Biochemist: The target is the hydrogenase maturation factor HypA from Desulfovibrionaceae: MHEMSIAQSLLTLVEQELQQRPGSRCTVIRVAHGTLANLVPEAFELAVEALTIGGPMQGVRLELRLVPLRIKCRSCGHEFEPEQKRLGPPLYPCPQCDEELGHTLVQGKELYLESLEIETD
The starting nanobody, numbered sequentially, is: DVQLVESGGGLVHPGGSLRLSCAASGRTSSIKVMGWFRQAPGKDREFVAAINRDDGSTYYADSVQGRFTISRDNDKNSVYLQMNSLKPEDTAVYYCAASSADIISLRPSNYAYWGRGTQVTVSS

In silico complex, binder last:
């Protein structure tokens, strides 16, 4: 349901673009999403496919780009991409100062339409 | 329909700060994303920052990341842009924009509602 709603919004935006360019079609949609954006990529791809079947955008390519998690150390301000250890609690020791707690999120919750490829004939 | 009114622009020295406000009025219940674009003389309108009103997620252009902060007050149908460490390159007319789509877009053409703009000038 969440992915279907986002897919509907996305395709509405693309349709609005095409109405401004008569005789054009969208061939690629590029969306960037963060690790923490609550988006299941496979479900989102299926939703876009389902909403485009039998319509003017049938066959459009959806390209998803993962935005990696980045955090900023609360003690020294160093920004890094945390490595999740295989075992134990999800601690993110700063590579500069070894602080493990209280870091702030720099990126990883993004969800945005990055670009479109539109062809005119 | 939806009206957007910006405020808070002005003249500031390099390194200074300004806080822009945008208030939405009218049929605001359908608005999902609000954000800011800017246009310097002789240049195209460019994305600055946006926020999803439902979940609070944000996105910033690379040129302002770490210096600007967008925030929301849904009770007042408003968004704010805190601009710190201002540079002469930030000089532009800043426009508030709004969309009913539940996804942030970097494209001006995906925003149905626009304010009239507020001038920000960063100069010594």
């Amino acid at each position: 349901m969440h992915e279907m709603s986002i897919a509907q919004s996305l395709l509405t935006l693309v349709e609005q673009e095409l109405q401004q360019r008569p005789g054009s079609r969208c061939t690629v949609i590029r969306v960037a999403h963060g690790t923490l954006a609550n988006l299941v990529p496979e479900a989102f791809e299926l939703a876009v496919e389902a909403l485009t079947i039998g319509g003017p955008m049938q066959g459009v390519r959806l390209e998803l780009r993962l935005v990696p998690l980045r955090i900023k150390c609360r003690s020294c301000g160093h920004e890094f991409e945390p490595e999740q250890k295989r075992l134990g609690p999800p601690l993110y020791p700063c590579p500069q100062c070894d602080e493990e707690l209280g870091h702030t999120l720099v990126q990883g919750k993004e969800l945005y339409l990055e670009s479109l490829e539109i062809e005119t004939d | 329909d939806v009206q957007l009114v910006e405020s808070g622009g002005g003249l500031v020295h390099p390194g200074g700060s300004l806080r822009l406000s945008c208030a939405a009025s009218g049929r605001t219940s359908s608005i999902k994303v609000m954000g800011w674009f800017r246009q310097a003389p002789g240049k195209d309108r460019e994305f600055v920052a946006a926020i999803n009103r439902d979940d609070g997620s944000t996105y910033y252009a690379d040129s302002v990341q770490g210096r600007f902060t967008i925030s929301r007050d849904n009770d007042k149908n408003s968004v704010y842009l805190q601009m710190n460490s201002l540079k002469p390159e930030d000089t532009a007319v800043y426009y508030c924009a709004a969309s009913s789509a539940d996804i942030i877009s970097l494209r001006p053409s995906n925003y149905a509602y626009w304010g009239r703009g507020t001038q920000v000038t960063v100069s010594s």
How does it sit?

Structural biologist: Mostly through CDR3. Its Ile103 packs against target Leu10, Leu111 and Tyr112, between a helix and a strand, while Ile104 pairs backbones with target Leu113. Binder Arg107, Ser109 and Asn110 converge on target Glu17, and Tyr59 in CDR2 meets target Glu110 and Tyr112. All structures and binding changes here are computed, not observed.

Biochemist: The first candidate has D102S, I103L and R107K in CDR3. Is predicted binding stronger or weaker?

Structural biologist: Weaker, so the start remains the baseline. Ser102 keeps the backbone hydrogen bond to target Ser9, and Leu103 adds target Leu13 and Leu113. But Lys107 merely rests against target Glu17, losing arginine's salt bridge and its packing on target Leu116. That may outweigh the gains.

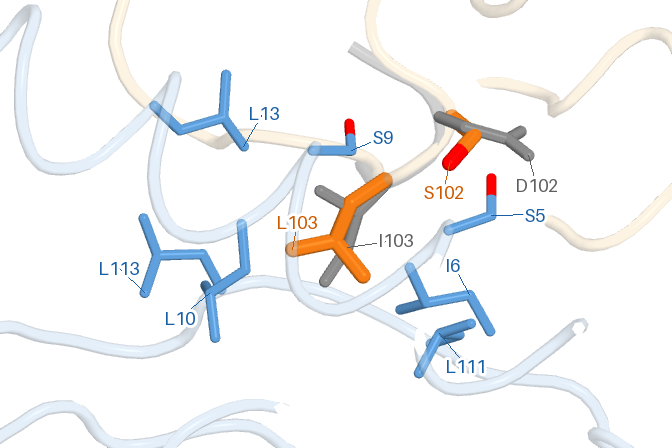
I103L and D102S near target Ser9, Leu10 and Leu13, with old side chains gray, new ones orange and target residues blue. Each close-up shows one of several predicted models, with close polar atoms joined by dashes; the discussion ignores those that don't recur across predictions.

Biochemist: Is modelled binding impaired by I103L, L106F and R107H?

Structural biologist: Yes, severely, with no reliable pose. Histidine is shorter than arginine and mostly uncharged, so it probably cannot replace the salt bridge. Phenylalanine could also crowd target Tyr112, where binder Leu106 packs.

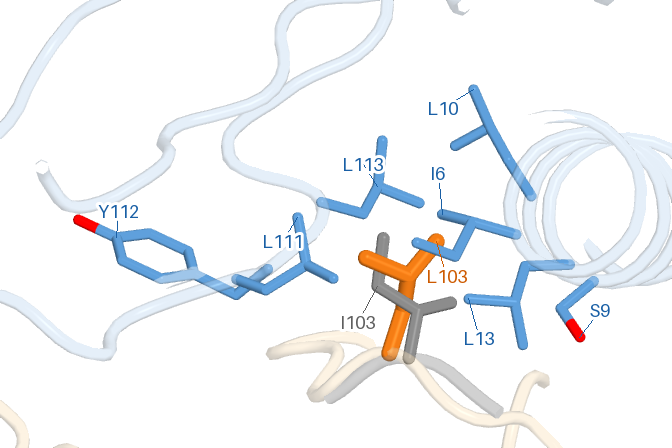
I103L near target Leu10, Leu111 and Tyr112.

Biochemist: Should S99D, A101K and D102N in CDR3 enhance or reduce affinity?

Structural biologist: They are expected to enhance it, making this the baseline. Ala101 touched only target Leu13; lysine's longer chain covers Ser9 and Thr12 too, a plausible benefit, though not tested alone. Asn102 keeps the backbone bond, and position 99 still only grazes target Leu13. Binder Ile103 gains target Ile6, and framework Gln65 bonds to the backbone of target Val106, while binder Tyr59 loses its Glu110 contact and its hydrogen bond to Tyr112.

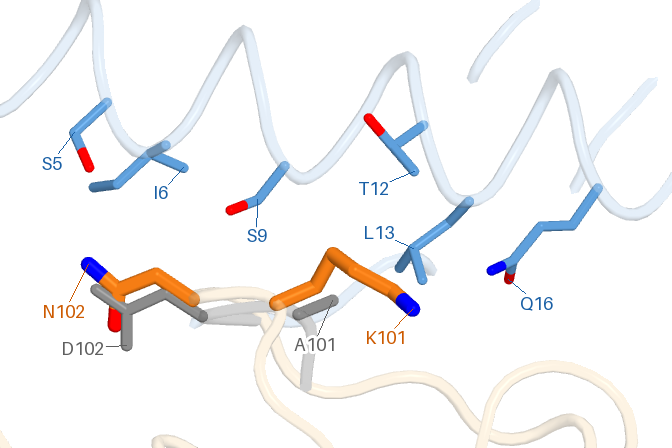
A101K and D102N near target Ser9, Thr12 and Leu13.

Biochemist: With Y59S, N102S and I103T, is predicted binding stronger or weaker?

Structural biologist: Much weaker, and the placement is uncertain. Binder Ile103 sits among target Ile6, Ser9, Leu10, Leu13, Val31, Leu111 and Tyr112, a largely hydrophobic pocket that smaller, polar threonine probably suits poorly. Ser59 also removes a ring that packed on target Tyr112.

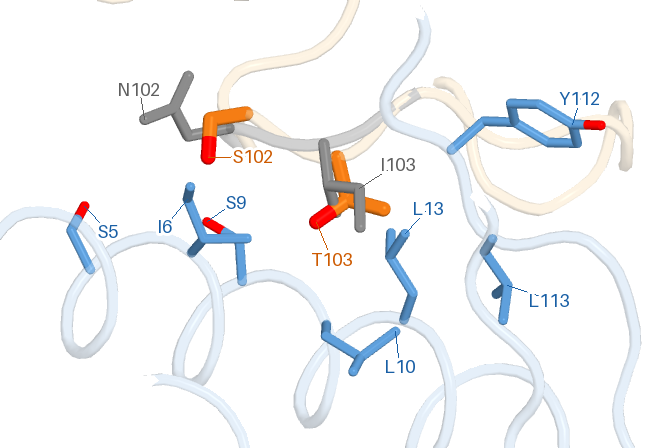
I103T and N102S overlaid on the baseline pose, near target Ser9, Leu10 and Leu13.

Biochemist: Do Y59E, S109L and N110L impair binding in the model?

Structural biologist: Yes, heavily; no convincing complex emerges. In the baseline, binder Ser109 hydrogen-bonds to target Glu17 and Gln20, and Asn110 to target Gln16 and the Leu13 backbone. Leucine side chains cannot do that, and Glu59 replaces an aromatic contact with a charge. Any of these could contribute.

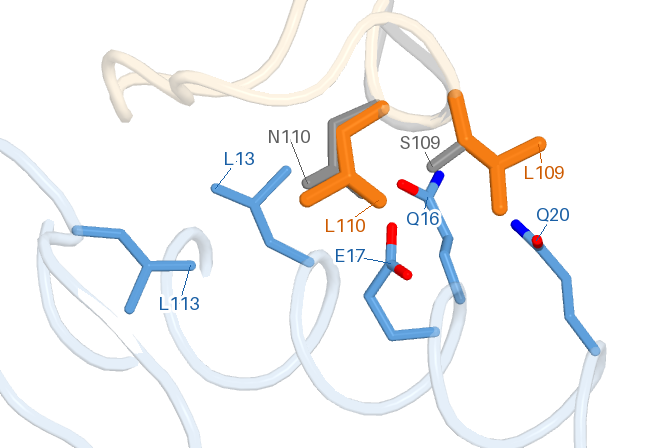
N110L and S109L overlaid on the baseline pose, near target Gln16, Glu17 and Gln20.

Biochemist: Is I104V expected to enhance or reduce affinity?

Structural biologist: To reduce it. Valine keeps the packing on target Tyr112 and the backbone bond to target Leu113, but with one carbon fewer it may fit less snugly. Elsewhere, binder Gln65 loses its hydrogen bond, while Tyr59 regains target Glu110 and Asn102 adds a bond to target Ser9.

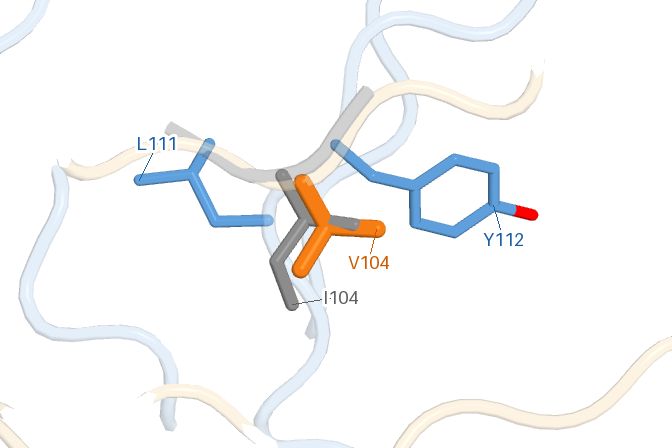
I104V beside target Leu111 and Tyr112.

Biochemist: Is the K101W candidate predicted to bind more strongly or more weakly?

Structural biologist: Far more weakly, without a trustworthy pose. Flexible lysine lies along the target helix at Ser9, Thr12 and Leu13, where a broad, rigid indole presumably cannot fit.

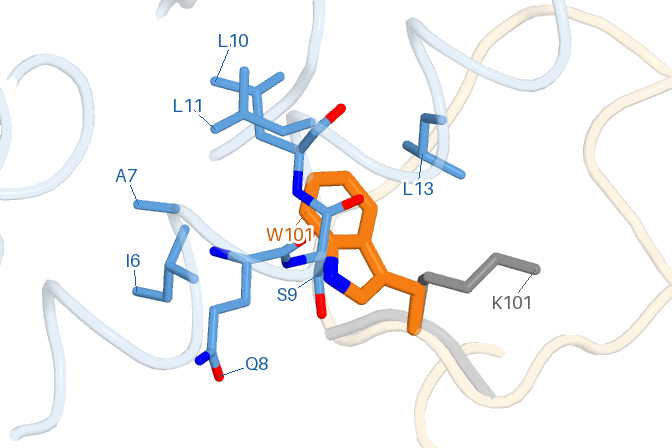
K101W overlaid on the baseline pose, near target Ser9, Leu10 and Leu13.

Biochemist: Is computed binding impaired by Y59R and I104F?

Structural biologist: Yes, greatly, and the pose is doubtful. Both original binder residues pack on target Tyr112. Adding charge on one side and bulk on the other may spoil that fit.

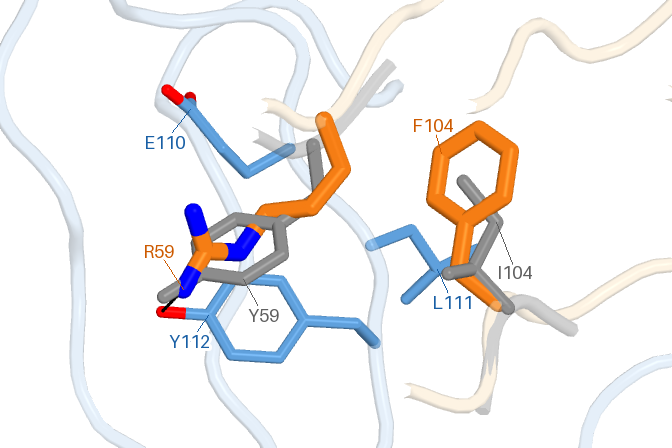
I104F and Y59R near target Glu110, Leu111 and Tyr112.

Biochemist: Should S57T in CDR2 enhance or reduce affinity?

Structural biologist: It is expected to enhance it, and joins the baseline. Serine only brushed target Lys109, Glu110 and Leu111; threonine packs against all three and Ala37. Neighbouring binder Thr58 gains a backbone-to-backbone hydrogen bond with target Lys109. The extra methyl seems to settle CDR2 against the strand.

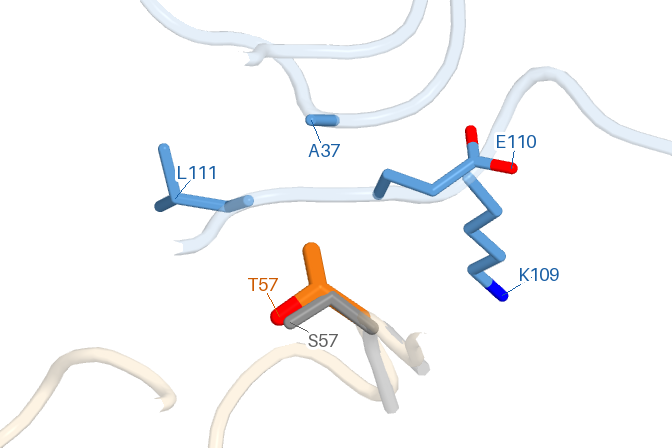
S57T near target Ala37, Lys109, Glu110 and Leu111.

Biochemist: With S30D and K32Y in CDR1, is predicted binding stronger or weaker?

Structural biologist: Stronger, and both carry forward. Neither position touches the target consistently, before or after, so the contacts don't explain the gain.

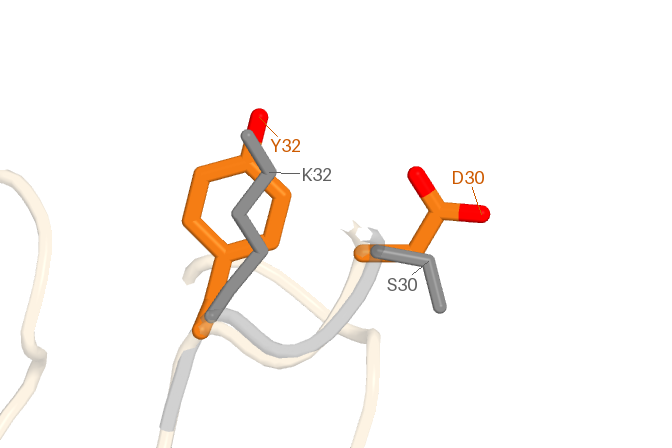
S30D and K32Y, with no target residue close enough to draw.

Biochemist: Does I103E impair modelled binding?

Structural biologist: Yes, drastically, leaving no dependable pose. The likely cost is burying a carboxylate in the hydrophobic pocket that isoleucine filled.

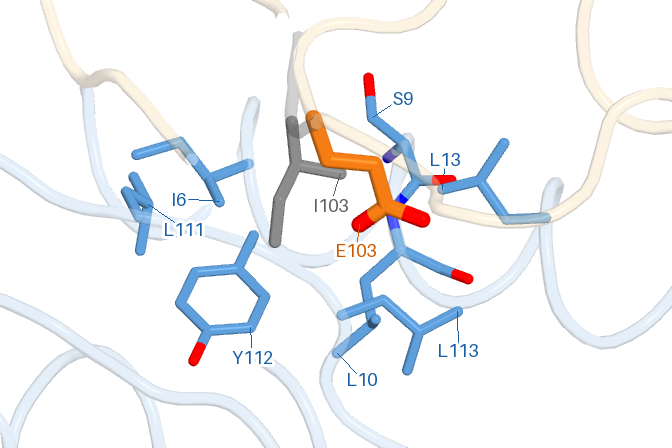
I103E overlaid on the baseline pose, near target Ile6, Leu10 and Leu111.

Biochemist: Are R107D and S109D expected to enhance or reduce affinity?

Structural biologist: To reduce it. Asp107 puts a negative charge beside target Glu17, replacing a salt bridge, and Asp109 loses serine's hydrogen bond to that glutamate. Binder Thr57, Ile103 and Asn110 also shed contacts. New ones from binder Asp55 to target His2 and Asn102 to target Ser5 apparently don't compensate, nor does removing arginine from near target Arg21.

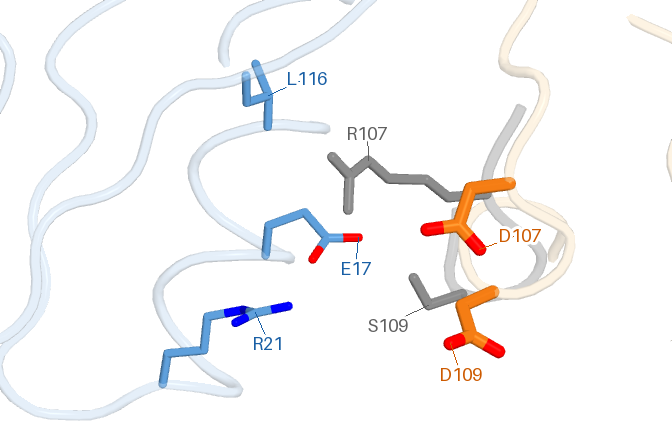
R107D and S109D near target Glu17, Arg21 and Leu116.

Biochemist: Do T57I, I104L and S109D make predicted binding stronger or weaker?

Structural biologist: Much weaker, with no credible placement. Ile57 swaps a hydroxyl for hydrocarbon bulk against the target strand, Leu104 changes the branching beside target Tyr112, and Asp109 could repel target Glu17. Their effects cannot be separated.

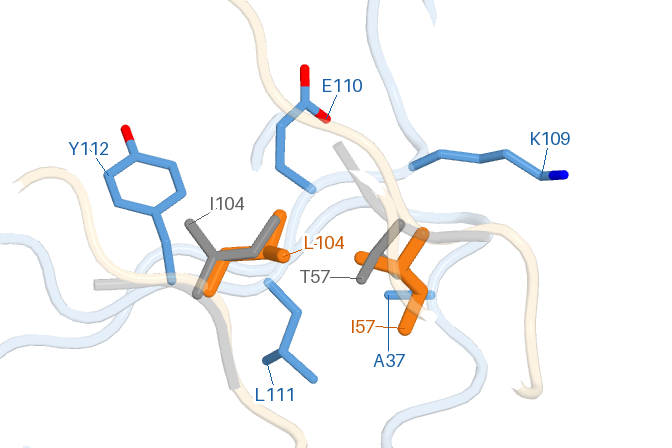
T57I and I104L near target Ala37, Leu111 and Tyr112.

Biochemist: Is binding impaired by L106A in the model?

Structural biologist: No, it stays about equal, and the baseline keeps leucine. Alanine loses the packing on target Tyr112, while binder Ser109 picks up a hydrogen bond to target Gln20. Leucine's contact seems dispensable.

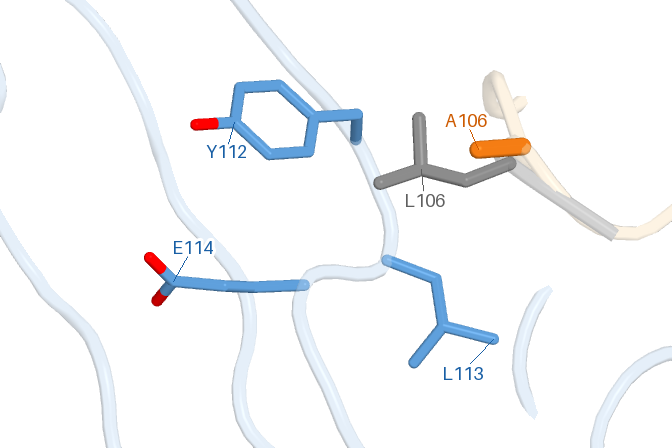
L106A near target Tyr112, Leu113 and Glu114.

Biochemist: Should Y59Q and K101P enhance or reduce affinity?

Structural biologist: They are expected to reduce it sharply. Both new residues keep their predecessors' target partners, although binder Thr57 loses target Lys109 and Glu110. The contacts explain little; proline may strain CDR3, or glutamine may cover target Tyr112 less well than a ring.

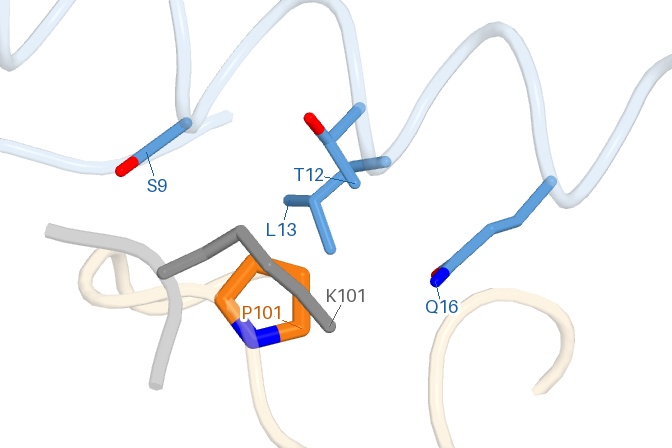
K101P near target Ser9, Thr12 and Leu13.

Biochemist: With D55T, T57R and I103V, is predicted binding stronger or weaker?

Structural biologist: Far weaker, and the pose is unresolved. Binder Asp55 only skimmed the target. Arg57 brings bulk and positive charge near target Lys109, and Val103 may underfill the pocket, so either is a plausible cause.

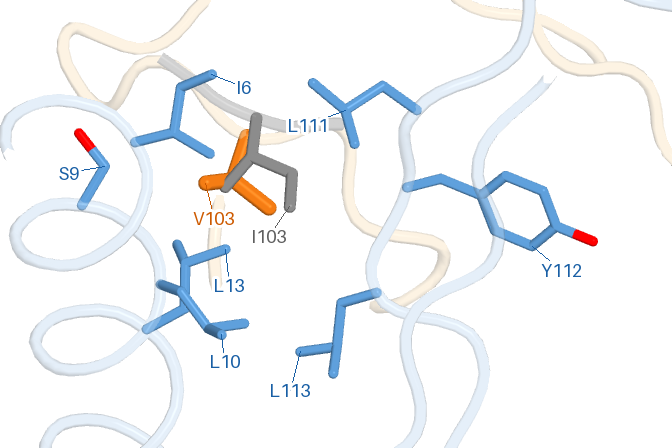
I103V overlaid on the baseline pose, near target Ile6, Leu10 and Leu111.

Biochemist: Which design is best overall?

Structural biologist: The one carrying S30D, K32Y, S57T, S99D, A101K and D102N. It has a confidently modelled interface and is predicted to bind far better than the start: DVQLVESGGGLVHPGGSLRLSCAASGRTSDIYVMGWFRQAPGKDREFVAAINRDDGTTYYADSVQGRFTISRDNDKNSVYLQMNSLKPEDTAVYYCAADSKNIISLRPSNYAYWGRGTQVTVSS

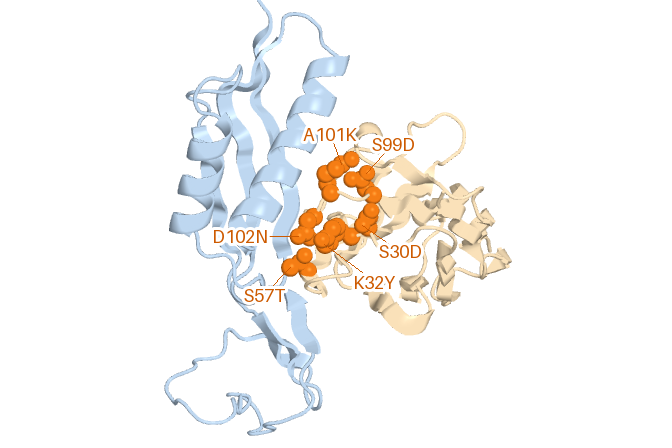
The final complex, with the target pale blue, the binder pale orange and side chains that differ from the start as orange spheres.

Biochemist: What does this target want from a binder?

Structural biologist: The predictions favor isoleucine at binder position 103, filling the pocket between helix and strand, and at 104, pairing backbones with target Leu113 and packing on target Tyr112 along with binder Tyr59. Position 57 suits threonine, and 101 seems to suit a long, flexible chain along the helix. Binder Arg107, Ser109 and Asn110 supply positive charge and hydrogen bonds around target Gln16 and Glu17, while 106 tolerates trimming. The predictions disfavor charge in the pocket, tryptophan at 101, shortening 104 and acidic residues facing target Glu17. Support for positions 59, 107, 109 and 110 is less direct, since they only changed alongside other mutations.